Q: The target is a NIPSNAP family protein from Actinomycetes.

Target sequence: MITCVVEYVIDPSKIDAFERFGRRWMELVDLHGGTHHGYFLPAEGASDKALALFSFPSLAAYEEYRGLFGTDPGFIEADRIRDESGCVLRHERTFMRPMLPVRPEQ

Starting nanobody, numbered sequentially along the chain: EVQLQESGGGLVQAGGSLRLSCAASGSISKYLGTGWYRQAPGKQREVVAVIFSNGGTLYVDSVKGRFTISRDNAKNTVYLQMNSLKPEDTAVYYCNVEDRITWKRGEWGKGTLVTVSS

Predicted starting complex, target first:
């Protein structure tokens, strides 16, 4: 399992657009073989930093997901939200090995 | 926009080795990563290995320990050293990039054929 950690520098005046972008991206990750762990927005501290975490079971699963960029209508829509609003000033993606809490039995 | 050309394929017996080259027309260090992919007859193209701009590497399980991806920035070339080859490694091999900003692939090249005989 591999986790994508995305560090964003955002325009704080466009937080509503960033939230719309993030909500759509969470749906797309879940739809296309990933598990989204959420977006983390400014509360205290820097007003322009955000974080998103999501995981794929393998490099192959990640590459299938990435192969949809620029062709899948859902990802194209999400890209348009981000790009037209200018809510993301820059971002950086790091891959990390997850160590996640064990879920209790249901 | 970088152009990529694959080379180094050929016919090899099982257990043998080959080194593939991916020559770029410009700087590959400006991309987030460069990967090797393969497509066997009648199958979808699949990722094999990726080398990122920071030097980190990732492999699929089926090649881990047998294949090594590497990069020579001075030559704008990415290599795939393939050892302990198996007939199931028979495929056309392609390289491609990951855009630093959009994470999209570039255009696919012609690839280089690797045939592993038993």
């Amino acid at each position: 399992m591999i986790t994508c950690v995305v560090e964003y520098v955002i325009d704080p005046s466009k937080i509503d657009a960033f939230e719309r972008f993030g909500r759509r991206w969470m749906e797309l990750v879940d739809l296309h073989g990933g598990t989204h762990h959420g977006y983390f927005l400014p509360a205290e501290g820097a007003s322009d930093k955000a974080l998103a975490l999501f995981s794929f079971p393998s490099l192959a699963a990640y590459e299938e997901y990435r192969g949809l960029f620029g062709t899948d209508p859902g990802f194209i829509e999400a890209d348009r939200i981000r790009d037209e609003s200018g809510c993301v000033l820059r971002h950086e993606r790091t891959f990390m090995r997850p160590m996640l809490p064990v879920r209790p039995e249901q | 926009e970088v152009q990529l050309q694959e080379s180094g394929g050929g016919l090899v017996q099982a257990g043998g080795s080959l080194r593939l080259s991916c020559a770029a027309s410009g700087s590959i260090s400006k991309y987030l990563g460069t990967g090797w992919y393969r497509q066997a007859p009648g199958k979808q193209r699949e990722v094999v290995a990726v080398i990122f701009s920071n030097g980190g590497t990732l492999y699929v399980d089926s090649v881990k320990g047998r294949f090594t991806i590497s990069r020579d920035n001075a030559k704008n070339t990415v290599y795939l050293q393939m050892n302990s080859l198996k007939p199931e490694d028979t495929a056309v091999y392609y390289c491609n990039v990951e855009d630093r900003i959009t994470w999209k692939r570039g255009e696919w090249g012609k690839g280089t054929l690797v045939t592993v005989s038993s």

A: Every structure and outcome here is a computed prediction, untested by experiment.

Q: The first variant is F52W/T102V. The binder's F52, in CDR2, rests against target F95, while T102 in CDR3 only grazes target F69. How does it fare?

A: It ranks far worse than the starting design, which remains the baseline. It has no reliable placement on the target, so neither mutation can be singled out.

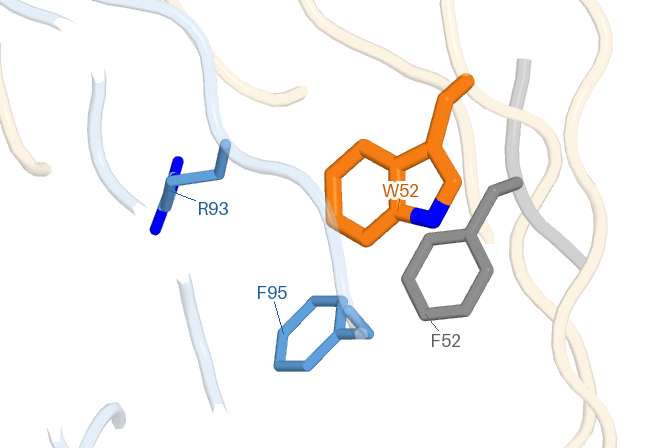
F52W beside target R93 and F95, with the old side chain gray, the new one orange and target residues blue. These views use one predicted model apiece and draw its polar contacts as dashes; the description keeps to bonds found in a majority of the models.

Q: What about T102S alone, which removes a methyl group from the residue grazing target F69?

A: That ranks far worse too, with no dependable binding mode. So faint a contact does not explain so large a drop.

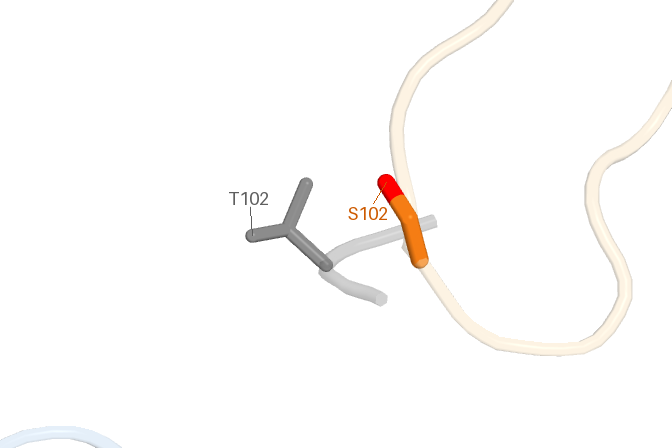
T102S, with no target residue near enough to be drawn.

Q: In L58Q/I101V, the old CDR2 leucine lies against target I2, L59 and F95, and the CDR3 isoleucine has a backbone hydrogen bond to target H91. What happens?

A: The variant ranks far worse, and its position is uncertain. Polar glutamine may suit that hydrophobic patch poorly, though the valine could also contribute.

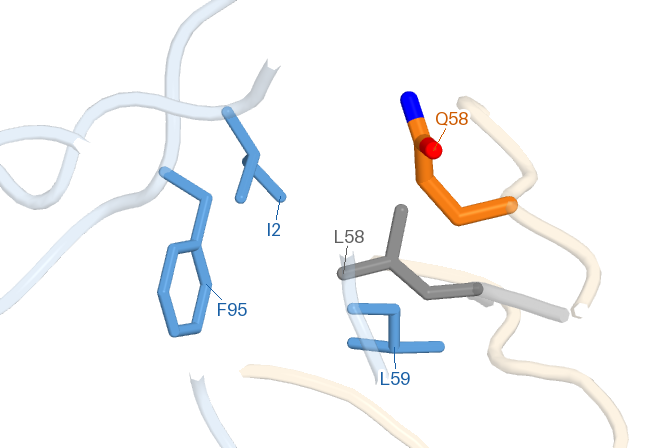
L58Q with target I2, L59 and F95.

Q: And L32M/F52L/L58R? The binder's L32, in CDR1, leans on target R93, while its F52 and L58 share the patch around target F95.

A: Far worse than the baseline, with no convincing complex. A charge in a greasy patch could be costly, but the three effects cannot be separated.

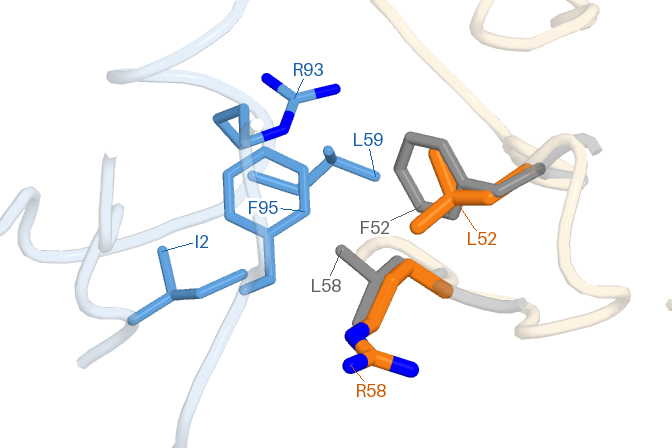
L58R and F52L laid onto the baseline pose, near target I2, L59, R93 and F95.

Q: I101T/T102P changes the CDR3 neighbours that bond to target H91 and brush target F69. Where does it rank?

A: It ranks worse, and cannot be placed with confidence. Proline restricts the backbone and lacks an amide hydrogen, so it may disturb the loop's shape.

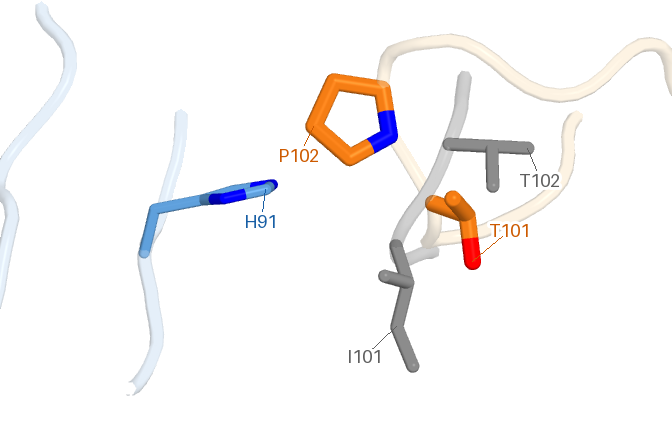
T102P and I101T superposed on the baseline pose, beside target H91.

Q: L32W/Y59I/K104N involves all three loops. The binder's L32 meets target R93, its Y59 skims target L59, and its K104 lies against target F69 and G70. The result?

A: It ranks far worse and finds no clear docking position. Tryptophan might crowd the space beside target R93, but that is only a guess.

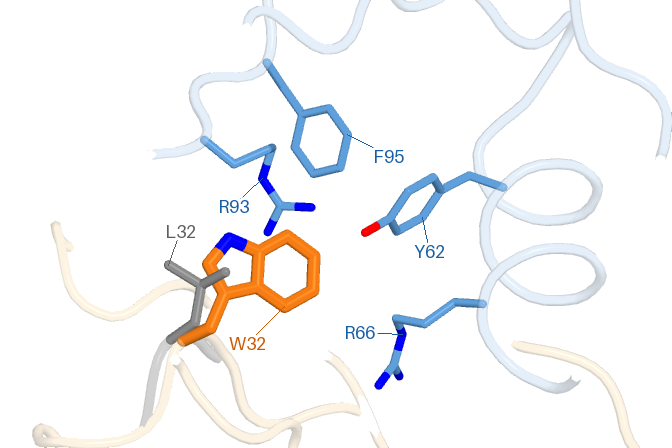
L32W laid onto the baseline pose, among target Y62, R66, R93 and F95.

Q: How about G33M/I101K/T102S? G33 in CDR1 has no lasting contact, and the other two are again the residues by target H91 and F69.

A: This ranks better, and all three mutations enter the baseline. M33 rests on target Y62, K101 lies against target E92, and S102 makes a backbone hydrogen bond to target R93. The binder's L32, D99 and R100 gain contacts with target F95, R93 and E92 respectively, while its Y37, L58 and K104 lose those with target R66, F95 and F69. Methionine may fill empty space, and lysine may suit an acidic neighbour. Since T102S alone ranks far worse, its effect seems to be altered or outweighed by its companions.

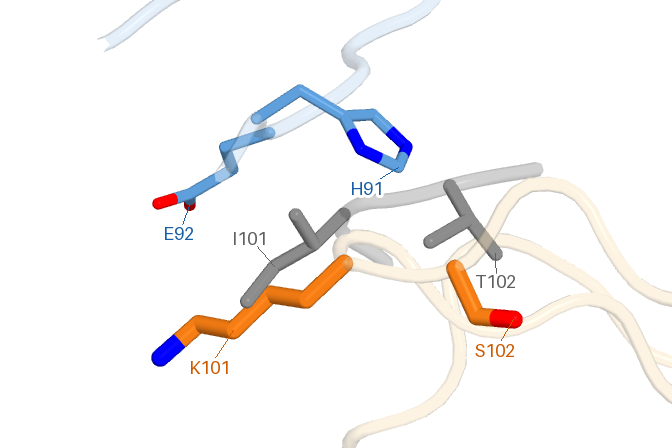
I101K and T102S near target H91 and E92, with the old binder laid onto the new pose.

Q: What does Y59F/R100T do to that baseline? The binder's Y59 skims target L59, and R100 in CDR3 lies against target E92 and hydrogen bonds to the backbone of target R93.

A: It ranks far worse. F59 keeps the faint touch, but T100 retains only the bond between the two backbones, and the binder's M33 leaves target Y62. Losing the arginine side chain's contacts is the likelier cause.

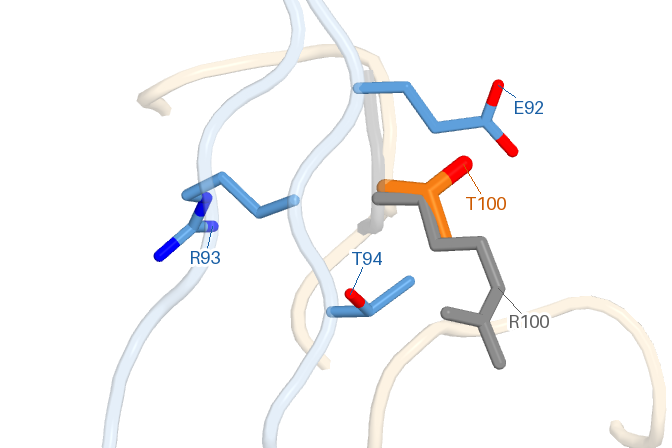
R100T with target E92, R93 and T94.

Q: Take L32F/W103F/R105K. The binder's L32 now touches target R93 and F95. In CDR3, W103 sits against target V6, Y8 and H91 with a backbone hydrogen bond to R66, and R105 forms a salt bridge with target E63.

A: The ranking is far worse, with no trustworthy pose. Each swap keeps the broad chemical class, so size and shape probably matter at one or more of these sites.

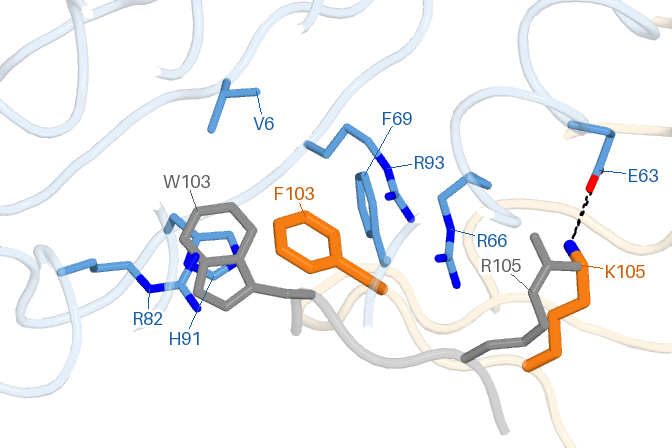
W103F and R105K amid target V6, E63, R66, F69, R82, H91 and R93.

Q: And F52K/R105K, changing the binder's ring on target F95 and its arginine paired with target E63?

A: Again far worse, and the placement is unresolved. Lysine may be a poor partner for F95, and it offers fewer hydrogen bonding options to E63 than arginine does. Either could matter.

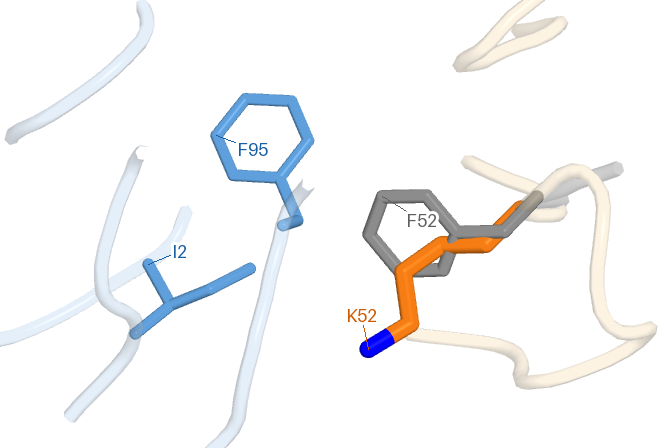
F52K overlaid on the baseline pose, next to target I2 and F95.

Q: In M33L/E98K/D99E, the old M33 touches target Y62. E98 in CDR3 hydrogen bonds to that tyrosine and forms salt bridges with target R66 and R93, though it lies near target E63. The binder's D99 has a backbone bond to R93. How does it rank?

A: Far worse, without a credible pose. Putting a positive charge between two target arginines is a plausible cause, though it is not isolated here.

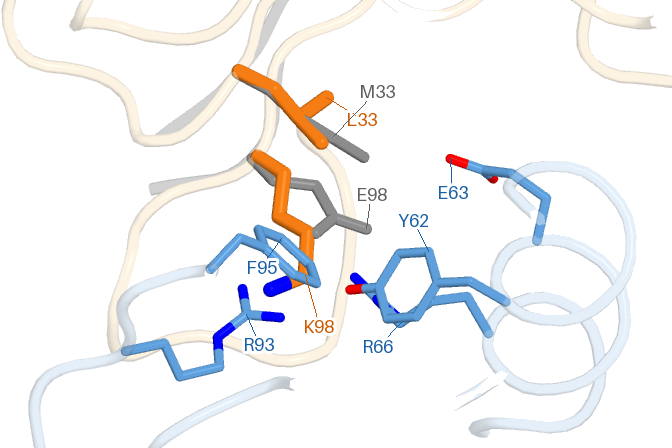
E98K and M33L laid onto the baseline pose, with target Y62, E63, R66, R93 and F95.

Q: F52Y adds a hydroxyl to the binder's ring on target F95. What follows?

A: The variant ranks far worse, although tyrosine still lies against F95. The contacts do not account for that; perhaps the hydroxyl is awkward to accommodate in nonpolar surroundings.

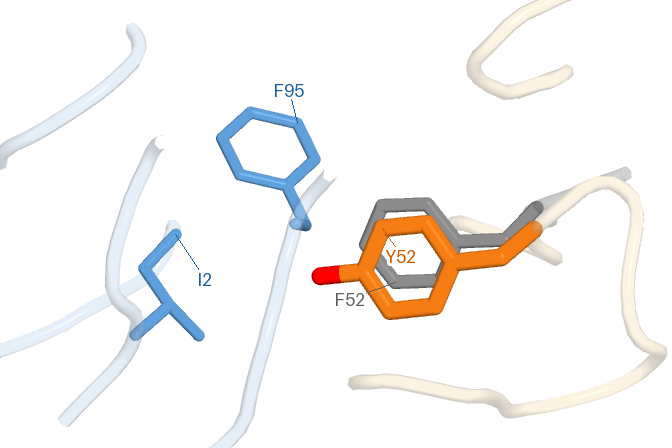
F52Y beside target I2 and F95.

Q: And F52I, replacing the same ring on target F95 with a branched aliphatic chain?

A: It ranks worse. Isoleucine hardly reaches F95, although the binder's M33 gains contact with it and E98 settles against target R93. Branching close to the backbone may give the wrong shape to cover F95.

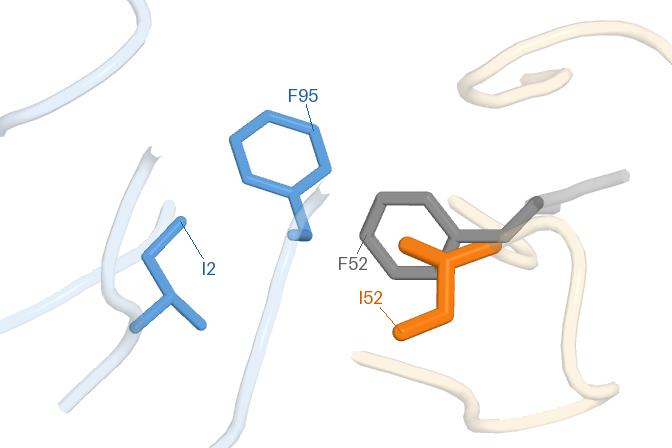
F52I beside target I2 and F95.

Q: E98Q/R105E alters two CDR3 charges, the glutamate paired with target R66 and R93 and the arginine paired with target E63. What is the verdict?

A: Far worse than the baseline. Q98 hydrogen bonds to target E63, R66 and R93, but the salt bridges are gone, and E105 merely brushes R66. The binder's M33 also loses target Y62, and its W103 loses the backbone bond to R66. This suggests that neutral hydrogen bonds cannot stand in for the matched charges.

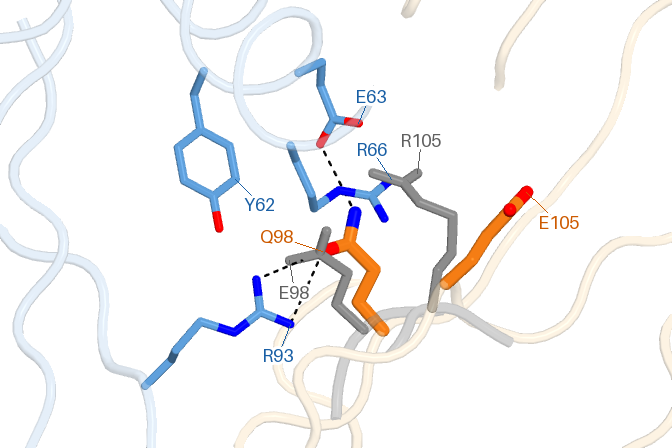
E98Q and R105E with target Y62, E63, R66 and R93.

Q: What about K101S, shortening the CDR3 lysine that lies against target E92?

A: It ranks about the same, so the baseline keeps lysine. Serine only grazes target H91 and E92, and the binder's M33 slips off target Y62. The lysine's contact therefore looks dispensable.

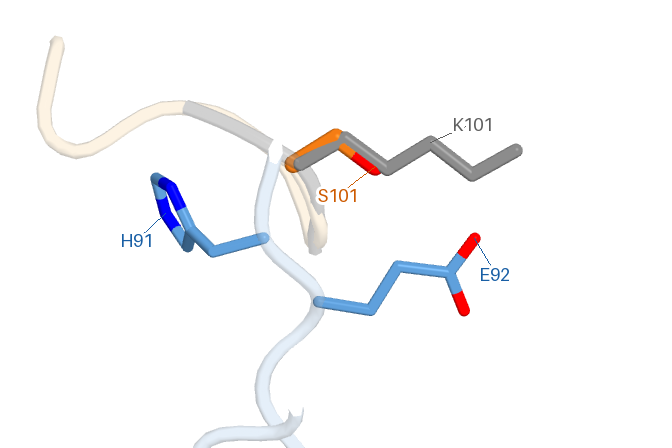
K101S near target H91 and E92.

Q: Both mutations in F52L/G56D lie in CDR2, where F52 rests on target F95 and G56 has no stable contact. How do they do?

A: The pair ranks better and joins the baseline. L52 holds on to F95, the binder's M33 reaches it too, and E98 settles against target R93. F52I brings the same neighbouring gains but nearly loses its own contact, so leucine may fit this spot more closely. D56 makes no stable contact, yet an indirect contribution cannot be excluded.

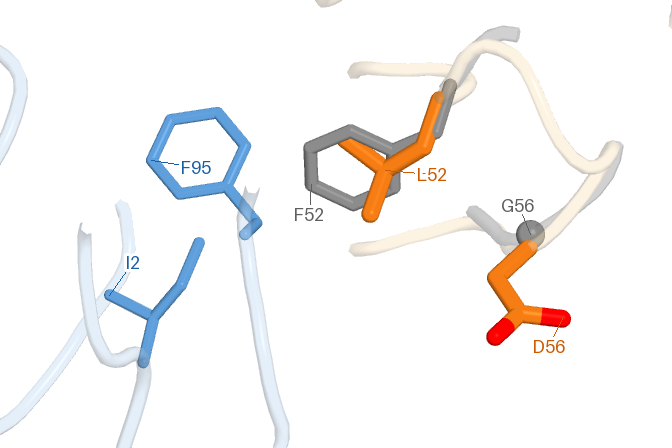
F52L and G56D, shown with target I2 and F95.

Q: Consider L32H/L52E/L58F. The binder's L32 now spans target R93, T94 and F95, its L52 touches F95, and its L58 touches target L59.

A: That ranks far worse, and the binder shifts. E52 forms a salt bridge with target R93 and still meets F95, while F58 lies against target I2 and F95. However, H32 has no lasting contact, and the binder's M33 loses target Y62 and F95. The new salt bridge apparently cannot repay the lost CDR1 packing.

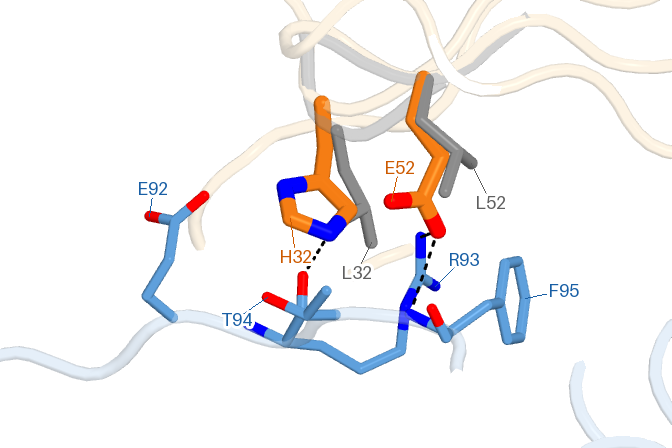
L32H and L52E by target E92, R93, T94 and F95, with the old binder laid onto the new pose.

Q: What does L58S do, putting a small polar residue where the CDR2 leucine touches target L59?

A: It ranks better and becomes the baseline. Serine keeps that contact, adds target A60 and hydrogen bonds to its backbone. The binder's M33 and V50 gain target E63, and framework V47 trades target L59 for E64, while binder L32 loses target T94 and binder Y37 loses its packing against E63. A small hydroxyl-bearing side chain probably lets the binder nestle against this helix, as the longer glutamine and arginine or the bulky phenylalanine may not.

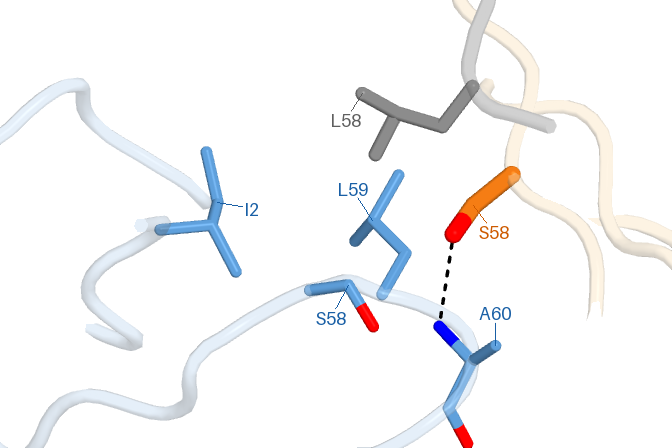
The binder's L58S with the target's I2, S58, L59 and A60.

Q: And M33R/K101W/R105Q? The binder's M33 now contacts target Y62, E63 and F95, its K101 lies on target E92, and its R105 pairs with E63.

A: It ranks far worse, with no reliable placement. Arginine may fit badly between the aromatic rings and glutamine cannot form the salt bridge, though the tryptophan could also be at fault.

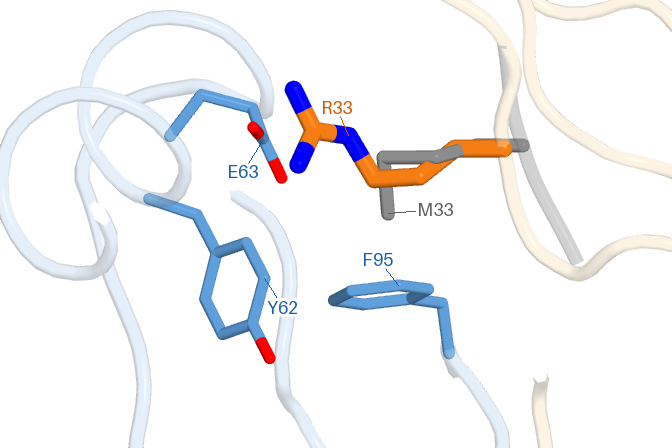
M33R laid onto the baseline pose, near target Y62, E63 and F95.

Q: Which design is best overall?

A: The one carrying G33M/F52L/G56D/L58S/I101K/T102S. It ranks far better than the start, and its interface is predicted with confidence.

Its sequence: EVQLQESGGGLVQAGGSLRLSCAASGSISKYLMTGWYRQAPGKQREVVAVILSNGDTSYVDSVKGRFTISRDNAKNTVYLQMNSLKPEDTAVYYCNVEDRKSWKRGEWGKGTLVTVSS

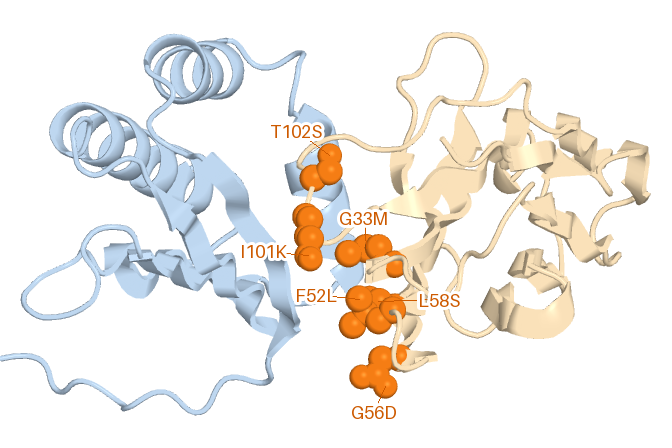
The whole final complex, with the target pale blue, the binder pale orange and side chains that differ from the start as orange spheres.

Q: So what does this target want from a binder?

A: The predictions favor medium-sized hydrophobic side chains around target F95. The binder's L32, M33 and L52 all meet it, and also reach target R93, Y62 and L59 respectively. Along the target helix from L59 to E64, they favor a small hydrogen bonding residue at binder position 58, accompanied by the binder's Y37, V47 and V50, which no variant changes.

In CDR3, they favor complementary charges: E98 for target R66 and R93, R105 for target E63, and R100 beside target E92. Backbone hydrogen bonds tie binder residues 99, 100 and 102 to target R93, and W103 lays a large ring against target Y8, R82 and H91. Binder position 101 accepts serine about as well as lysine.

They disfavor tyrosine or isoleucine at binder position 52. Variants with tryptophan or a charged residue there, without leucine at 32, or with E98, R100, W103 or R105 replaced also rank far worse. Those mutations always come in combinations, so the case for avoiding any one of them is less certain.